# Side-chain edits to a minibinder against a bacterial four helix bundle protein

The starting design is a 73-residue minibinder that lays its second and fourth helices against a helical face of the target, a bacterial four helix bundle protein.

Target sequence: MRNSNGYRNFIAWQKANFLAHFIYNITQKFPKEELFGLTSQMRRCALSVCANIAEGYSRKTSRDKGNFYHIAIGSLTELEFFIDFAFERKYITQSDYVKVLPIHIETAKVLRGLLKAT

Starting design: QELTWAEIRELAKPAMEQGYEKLVRRILEQYGLAPEDGSLPEEEAVEALSEEDRAEFLRYMEKAVRAVEAGSQ

Here is the predicted structure of the unmutated complex.
Amino acid sequence: MRNSNGYRNFIAWQKANFLAHFIYNITQKFPKEELFGLTSQMRRCALSVCANIAEGYSRKTSRDKGNFYHIAIGSLTELEFFIDFAFERKYITQSDYVKVLPIHIETAKVLRGLLKAT
Amino acid sequence: QELTWAEIRELAKPAMEQGYEKLVRRILEQYGLAPEDGSLPEEEAVEALSEEDRAEFLRYMEKAVRAVEAGSQ
């Protein structure tokens, strides 16, 4: 019998979920004019990492699983760009930037490990 | 343009002196490069990483130390 928490037991998902909540918190401080711009794009990317890990969990073959984990990695890379761009625009403070970098690294390391184990 | 570890290390030293040693060490720990004595790794340890891990480490550490540098100006 499978654990009832499913993909929520994956360390990769847990790290991605923490990152997504962090992104939601810092983007709350963005200018209102970015609501449907950078704010929306960053939140979409962050949720995409979580969603694709969950989708990969539900797939049966290693090939199908790997395809979704690769998409999650791509979304995480896209998010890295948005974080850097938002920092350059001064939407993200130095304090928040130095906090989000290690969170992003940890998610990337664990997600790459999940892919390799698949 | 990717910097070498030698170049990044020279930026990391002042970052650690400015109170960002926990940030630097947290990144080092992700790659198994954080000695117990708190020293920065030598070039050989960084060169021993896989190509993927080395490129990722250098990219993240550079971004961190440059962000600290910019905030000190």

On binder helix 2, Y20 hydrogen-bonds to target Q94, while L23, R26, I27, Q30 and Y31 follow the target surface from V98 to K109. On helix 4, binder E52, D53 and E56 meet a basic patch formed by target K109 and R112, and binder R59 and K63 meet an acidic patch formed by target E80 and D84. Binder Y60 lies between the patches, and A67 rests against target F87 and Y97.

All binding outcomes here derive from predicted structures, so neither outcomes nor structures are measured.

## K63Q

Binder K63 forms salt bridges with target E80 and D84. Under K63Q, the interface is predicted to become weaker. The binder adopts a different pose, with Q63 against target V98. The positive charge probably helps to locate helix 4 on the acidic patch, and lysine stays.

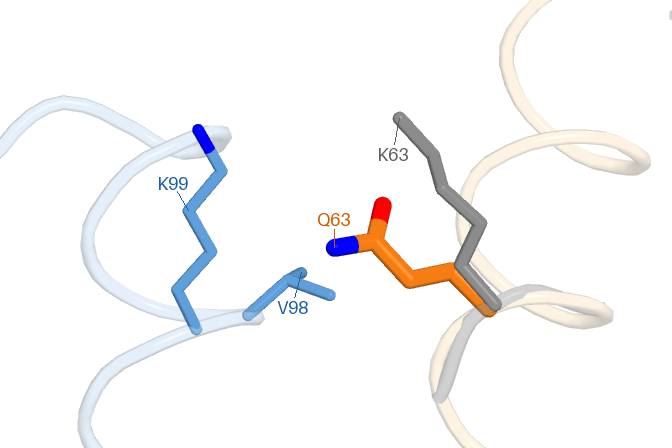
K63Q near target V98 and K99, with the old binder laid onto the new pose and the old side chain gray, the new one orange and target residues blue. The close-ups each come from a single predicted structure, whose polar contacts are dashed; the description keeps to bonds found in a majority of the models.

## I27A

Binder I27, on helix 2, rests on target I105. What I27A does is reduce predicted binding. A27 makes no consistent contact, and binder Q30 also loses its contact with I105. A methyl group seems too short to cover this hydrophobic surface, and the edit is dropped.

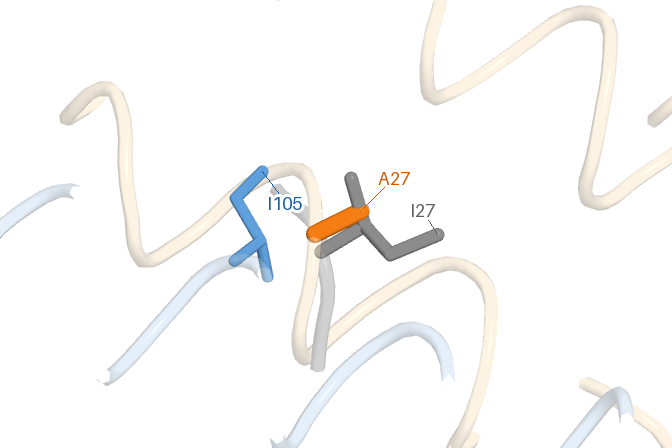
I27A beside target I105.

## Y31L

One turn further along, binder Y31 lies across target I105 and K109. The Y31L mutant is expected to show weaker binding than the running best, which is still the starting design. L31 reaches only I105, and binder D53 loses its salt bridge to K109, although binder Y60 gains contact with target L101. The longer aromatic side chain may hold K109 where D53 can pair with it.

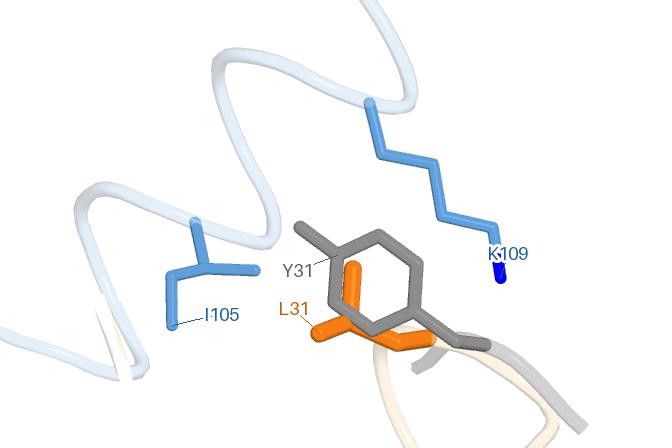
Y31L with target I105 and K109.

## K63R

This mutant puts arginine in place of binder K63, the partner of target E80 and D84. In this model, K63R appears to leave the binder worse at binding the target. R63 keeps the salt bridges and touches target L101, but binder Y60 loses its hydrogen bond to target H104. Charge alone seems insufficient, perhaps because the bulkier guanidinium group disturbs its neighbours. Lysine is retained.

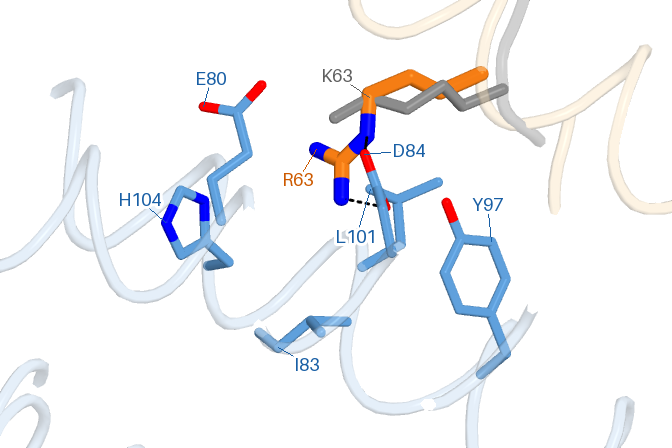
K63R among target E80, D84, Y97, L101 and H104.

## R59S

Binder R59, on helix 4, forms a salt bridge with target E80. Under R59S, the modelled interface weakens. S59 has no lasting contact with the target, and the other contacts are unchanged. Loss of the ion pair is the likely cause, since serine is both short and neutral. The edit is discarded.

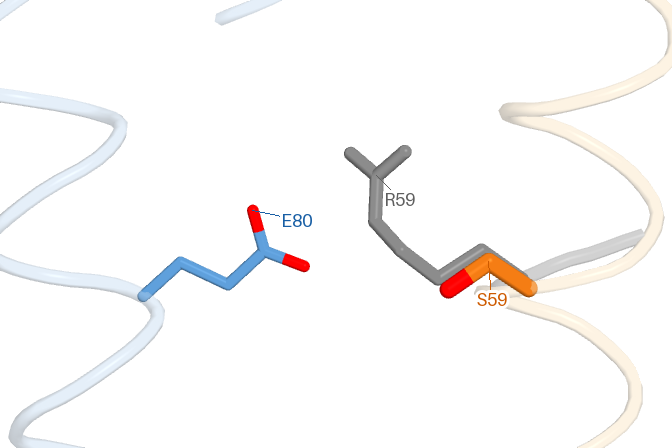
R59S opposite target E80.

## R26Y

Binder R26, on helix 2, leans on target P102 and pairs with E106. What R26Y does, in essence, is leave predicted binding as it was. Y26 still touches P102, without the salt bridge. Backbone hydrogen bonds appear from binder Q30 to target K109 and from binder V68 to target Q94, while other contacts lapse, including the bridge from binder D53 to K109. Either these changes cancel or the E106 pairing contributes little. The starting design remains the running best.

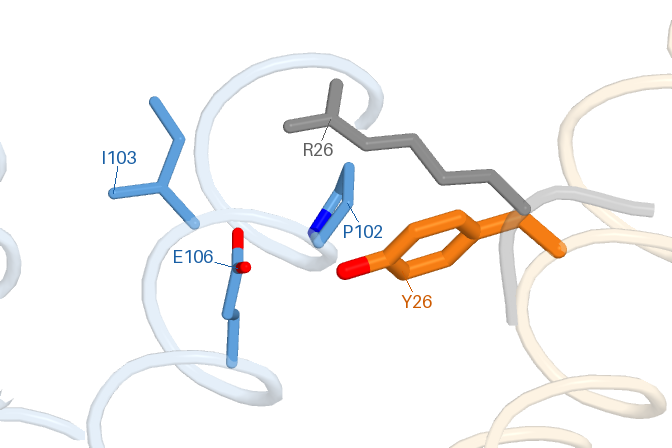
R26Y with target P102, I103 and E106.

## Y60F

Binder Y60 sits against target E80 and I105 and hydrogen-bonds to H104. The Y60F mutant, which lacks only the hydroxyl, is expected to show stronger binding than the running best.

F60 nestles among target E80, L101, H104 and I105. Binder Q30 shifts its contact from target E106 to P102, and binder K63 packs against E80. The site plausibly prefers a nonpolar ring, because a buried hydroxyl must shed water and its hydrogen bond may not repay that cost. Y60F is carried forward.

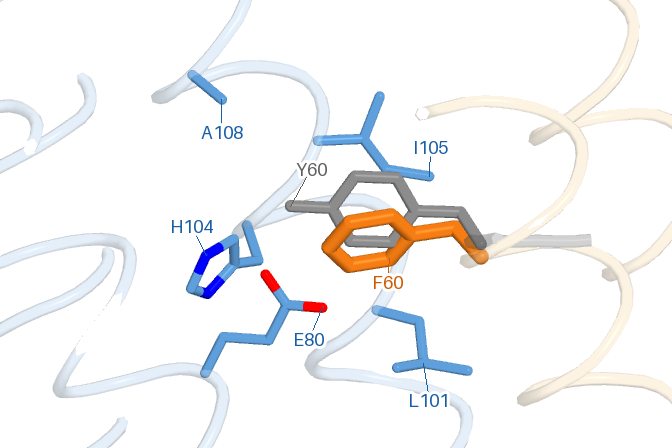
Y60F among target E80, L101, H104, I105 and A108.

## A67W

Binder A67, late in helix 4, fits against target F87 and Y97 and makes a backbone hydrogen bond to Q94. In this model, A67W appears to leave the binder far worse at binding. The mutant cannot be placed reliably on the target, so its contacts are unknown. An indole ring is probably too large for a spot where the helices approach so closely, and alanine stays.

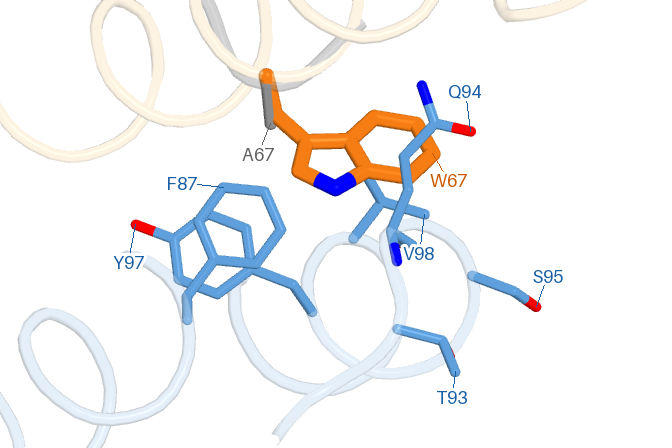
A67W laid onto the earlier design's pose, near target F87, Q94, Y97 and V98.

## I27L and E56A

Binder I27 touches target I105, and binder E56 forms a salt bridge with target R112. Under I27L and E56A together, the interface is predicted to become weaker.

L27 keeps I105 and adds target P102, whereas A56 has no stable partner. Binder D53 also loses R112, and binder Y31 loses target K109. A loosened hold on the basic patch is a reasonable explanation, but the effects of the edits cannot be separated. Neither is kept.

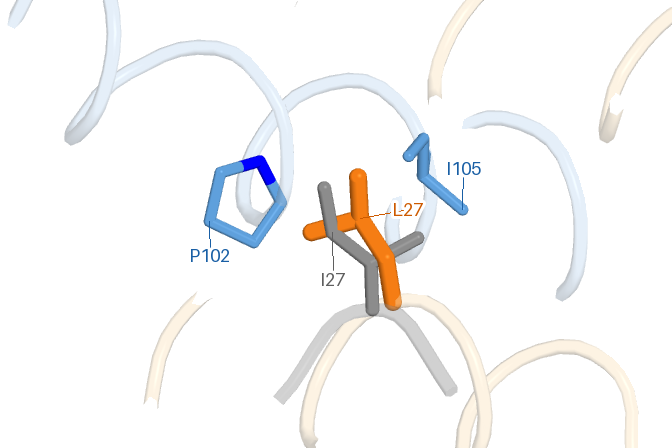
I27L with target P102 and I105.

## R59H

Histidine here replaces binder R59, the ion-pair partner of target E80. The effect of R59H is to reduce computed binding. H59 still reaches E80, but through a hydrogen bond instead of a salt bridge. Histidine is shorter and mostly uncharged at neutral pH, so it probably offers the carboxylate less attraction. The Y60F design remains the running best.

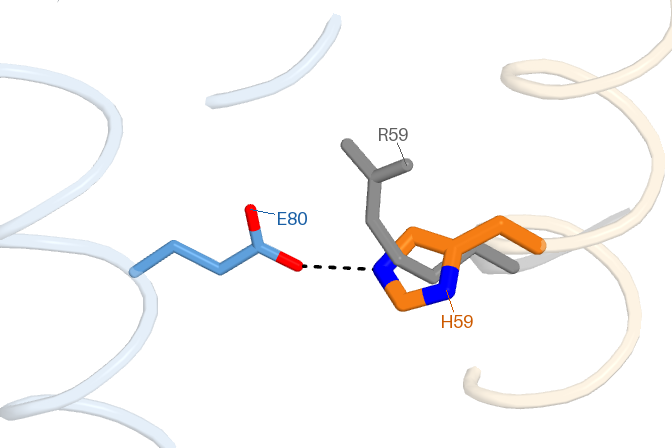
R59H opposite target E80.

## R26A and A64L

In the running best, binder R26 touches only target P102, and binder A64, on helix 4, just grazes target L101. The mutant with R26A and A64L is expected to bind more strongly than the running best.

A26 keeps the P102 contact, and L64 now packs against L101. Along helix 2, binder Y20, L23 and I27 gain contacts with target V98, K99 and P102, respectively, while binder Q30 leaves P102. Leucine may fill a gap while the smaller residue at 26 lets helix 2 settle, though neither edit is tested alone. Both are carried forward with Y60F.

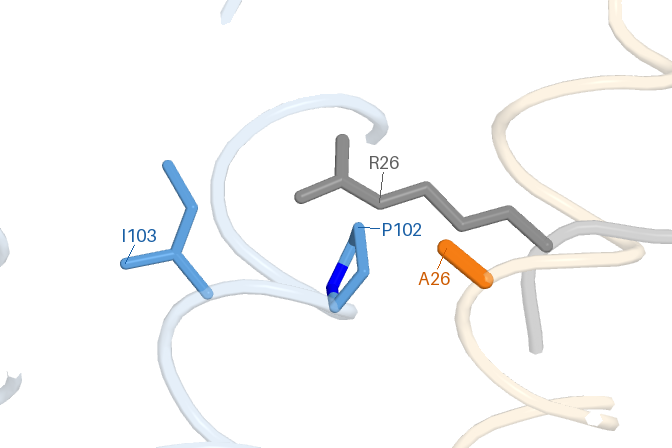
R26A beside target P102 and I103.

## E56K

Binder E56 now touches target I105 as well as pairing with R112. In this model, E56K appears to make the binder much worse at binding. No dependable pose emerges. The charge reversal would put a cation near target K109 and R112, likely turning attraction into repulsion. Glutamate is retained.

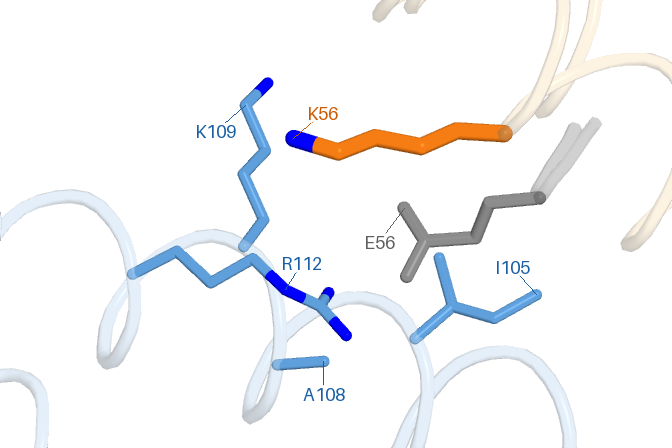
E56K with target I105, A108, K109 and R112.

## R59I

Binder R59 still bridges to target E80 in the running best. Under R59I, the predicted interface becomes far weaker. I59 finds no steady partner, and binder K63 stops packing against E80. As with serine and histidine, the likely deficit is the lack of a long, positive side chain to meet this carboxylate. The edit is dropped.

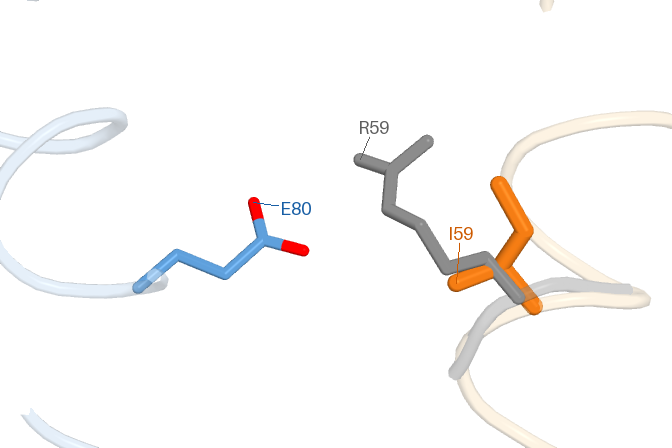
R59I opposite target E80.

## E56I and F60Y

Binder E56 contacts target I105 and R112, while binder F60 sits among target E80, L101, H104 and I105. What E56I and F60Y do together is sharply reduce predicted binding.

I56 keeps the I105 contact but cannot pair with R112. Y60 retains the ring's packing and adds hydrogen bonds to E80 and H104, which do not rescue the design. Both the lost salt bridge and the restored hydroxyl may contribute, in unknown shares. The running best is unchanged.

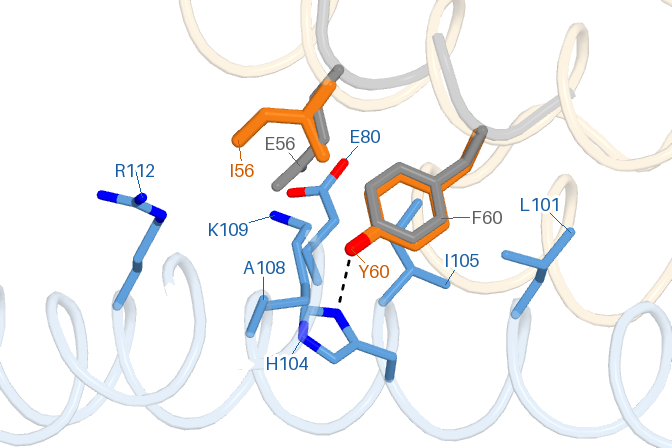
F60Y and E56I with target E80, L101, H104, I105 and R112.

## Y31F and K63R

Binder Y31 covers target I105 and K109. Binder K63 bridges to target E80 and D84 and now also lies along Y97 and L101. The mutant with Y31F and K63R is expected to show far weaker binding than the running best.

Its placement is too uncertain for contacts to explain the result. K63R is unfavorable by itself in the starting design and may be so again, but the role of the Y31 hydroxyl is unresolved. Neither edit is adopted.

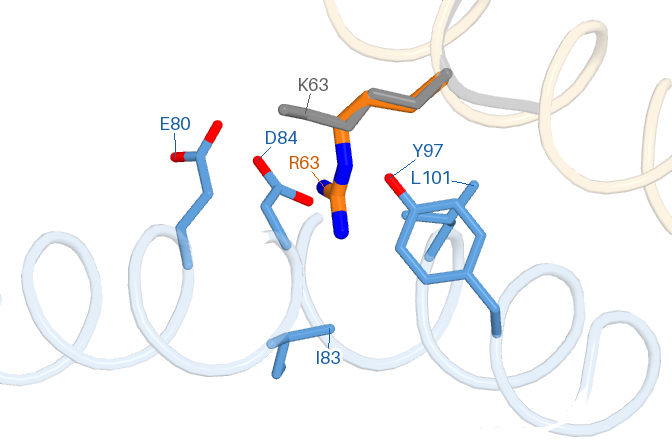
K63R with the mutant laid onto the earlier design's pose, near target E80, I83, D84, Y97 and L101.

## L23K

Binder L23, on helix 2, rests against target V98 and K99. In this model, L23K appears to leave the binder far worse at binding the target. K23 touches the same residues, so the contacts alone do not account for the drop. Repulsion between the new lysine and target K99 is a plausible cause, and the edit is rejected.

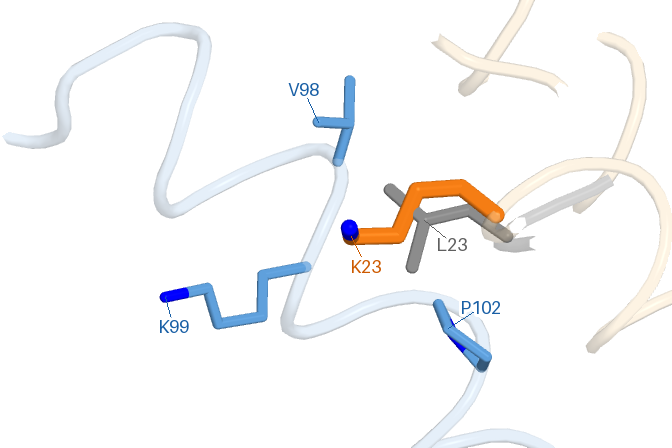
L23K with target V98, K99 and P102.

## L23E

Glutamate replaces the same binder L23, next to target V98 and K99. Under L23E, the interface is predicted to become stronger. E23 keeps those contacts and adds target P102. Binder Y20 gains packing against target Q94 and S95, and binder Q30 against target K109.

The opposite outcomes for lysine and glutamate suggest that negative charge suits the neighbourhood of K99, although no salt bridge is seen. The methylene groups of glutamate can still cover V98. L23E is carried forward.

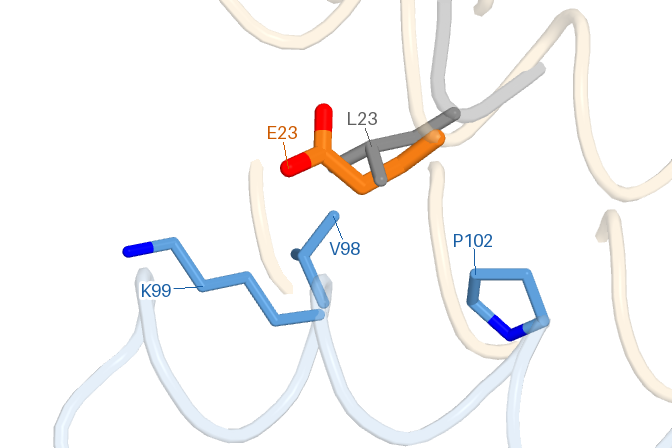
L23E with target V98, K99 and P102.

## Y20W and G71S

Binder Y20 hydrogen-bonds to target Q94 and lies over Q94, S95 and V98, while binder G71, near the C terminus, only brushes Q94. What Y20W and G71S do, on balance, is leave predicted binding about where it was.

W20 covers target S95, V98 and K99 but gives up Q94, to which S71 now hydrogen-bonds. Binder A67 loses its backbone hydrogen bond to Q94, and at target I105 binder E56 gains a contact as Q30 loses one. The gains and losses seem to offset each other, and neither edit is kept.

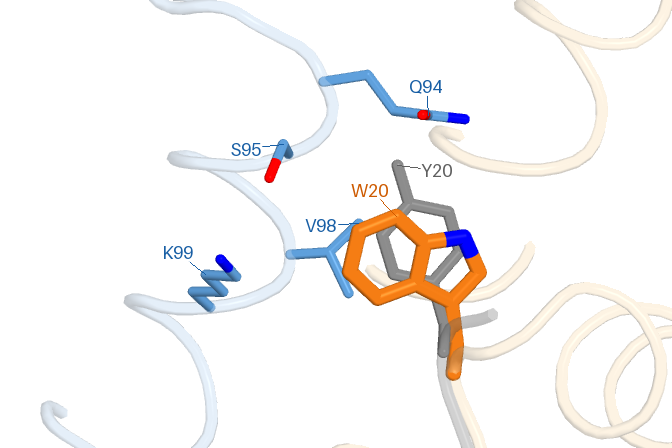
Y20W with target Q94, S95, V98 and K99.

## The design with L23E, R26A, Y60F and A64L

The best design overall carries L23E, R26A, Y60F and A64L. Its predicted binding is far better than that of the starting design, and its interface is modelled with confidence.

Final design: QELTWAEIRELAKPAMEQGYEKEVRAILEQYGLAPEDGSLPEEEAVEALSEEDRAEFLRFMEKLVRAVEAGSQ

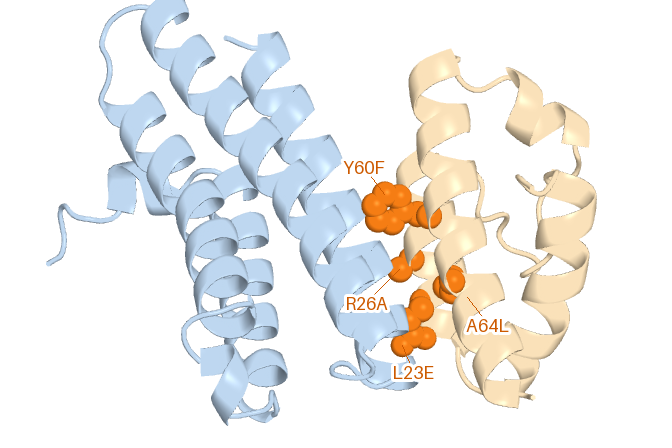
The whole final complex, with the target pale blue, the binder pale orange and the side chains that differ from the start as orange spheres.

## What the target wants from a binder

The predictions favor a nonpolar centre over target V98, L101, P102 and I105. Binder position 60 does better with phenylalanine than tyrosine, position 27 with isoleucine than alanine, and position 31 with tyrosine than leucine. Leucine at 64 and alanine at 26 are favored as a pair. Position 67 appears to need a small side chain against target F87 and Y97, while the edge near target Q94 tolerates the combined change to binder W20 and S71.

Around this centre, the predictions favor complementary charges: binder R59 and K63 facing target E80 and D84, binder D53 and E56 facing target K109 and R112, and binder E23 beside target K99. Shape seems to matter too, since arginine does not substitute for lysine at 63. The changes to avoid are lysine at binder positions 23 or 56, neutral replacements at 59 or 63 and probably at 56, and bulk at 67. An added hydrogen bond is no assurance of better predicted binding, particularly where it replaces a salt bridge or buries a hydroxyl in the nonpolar centre.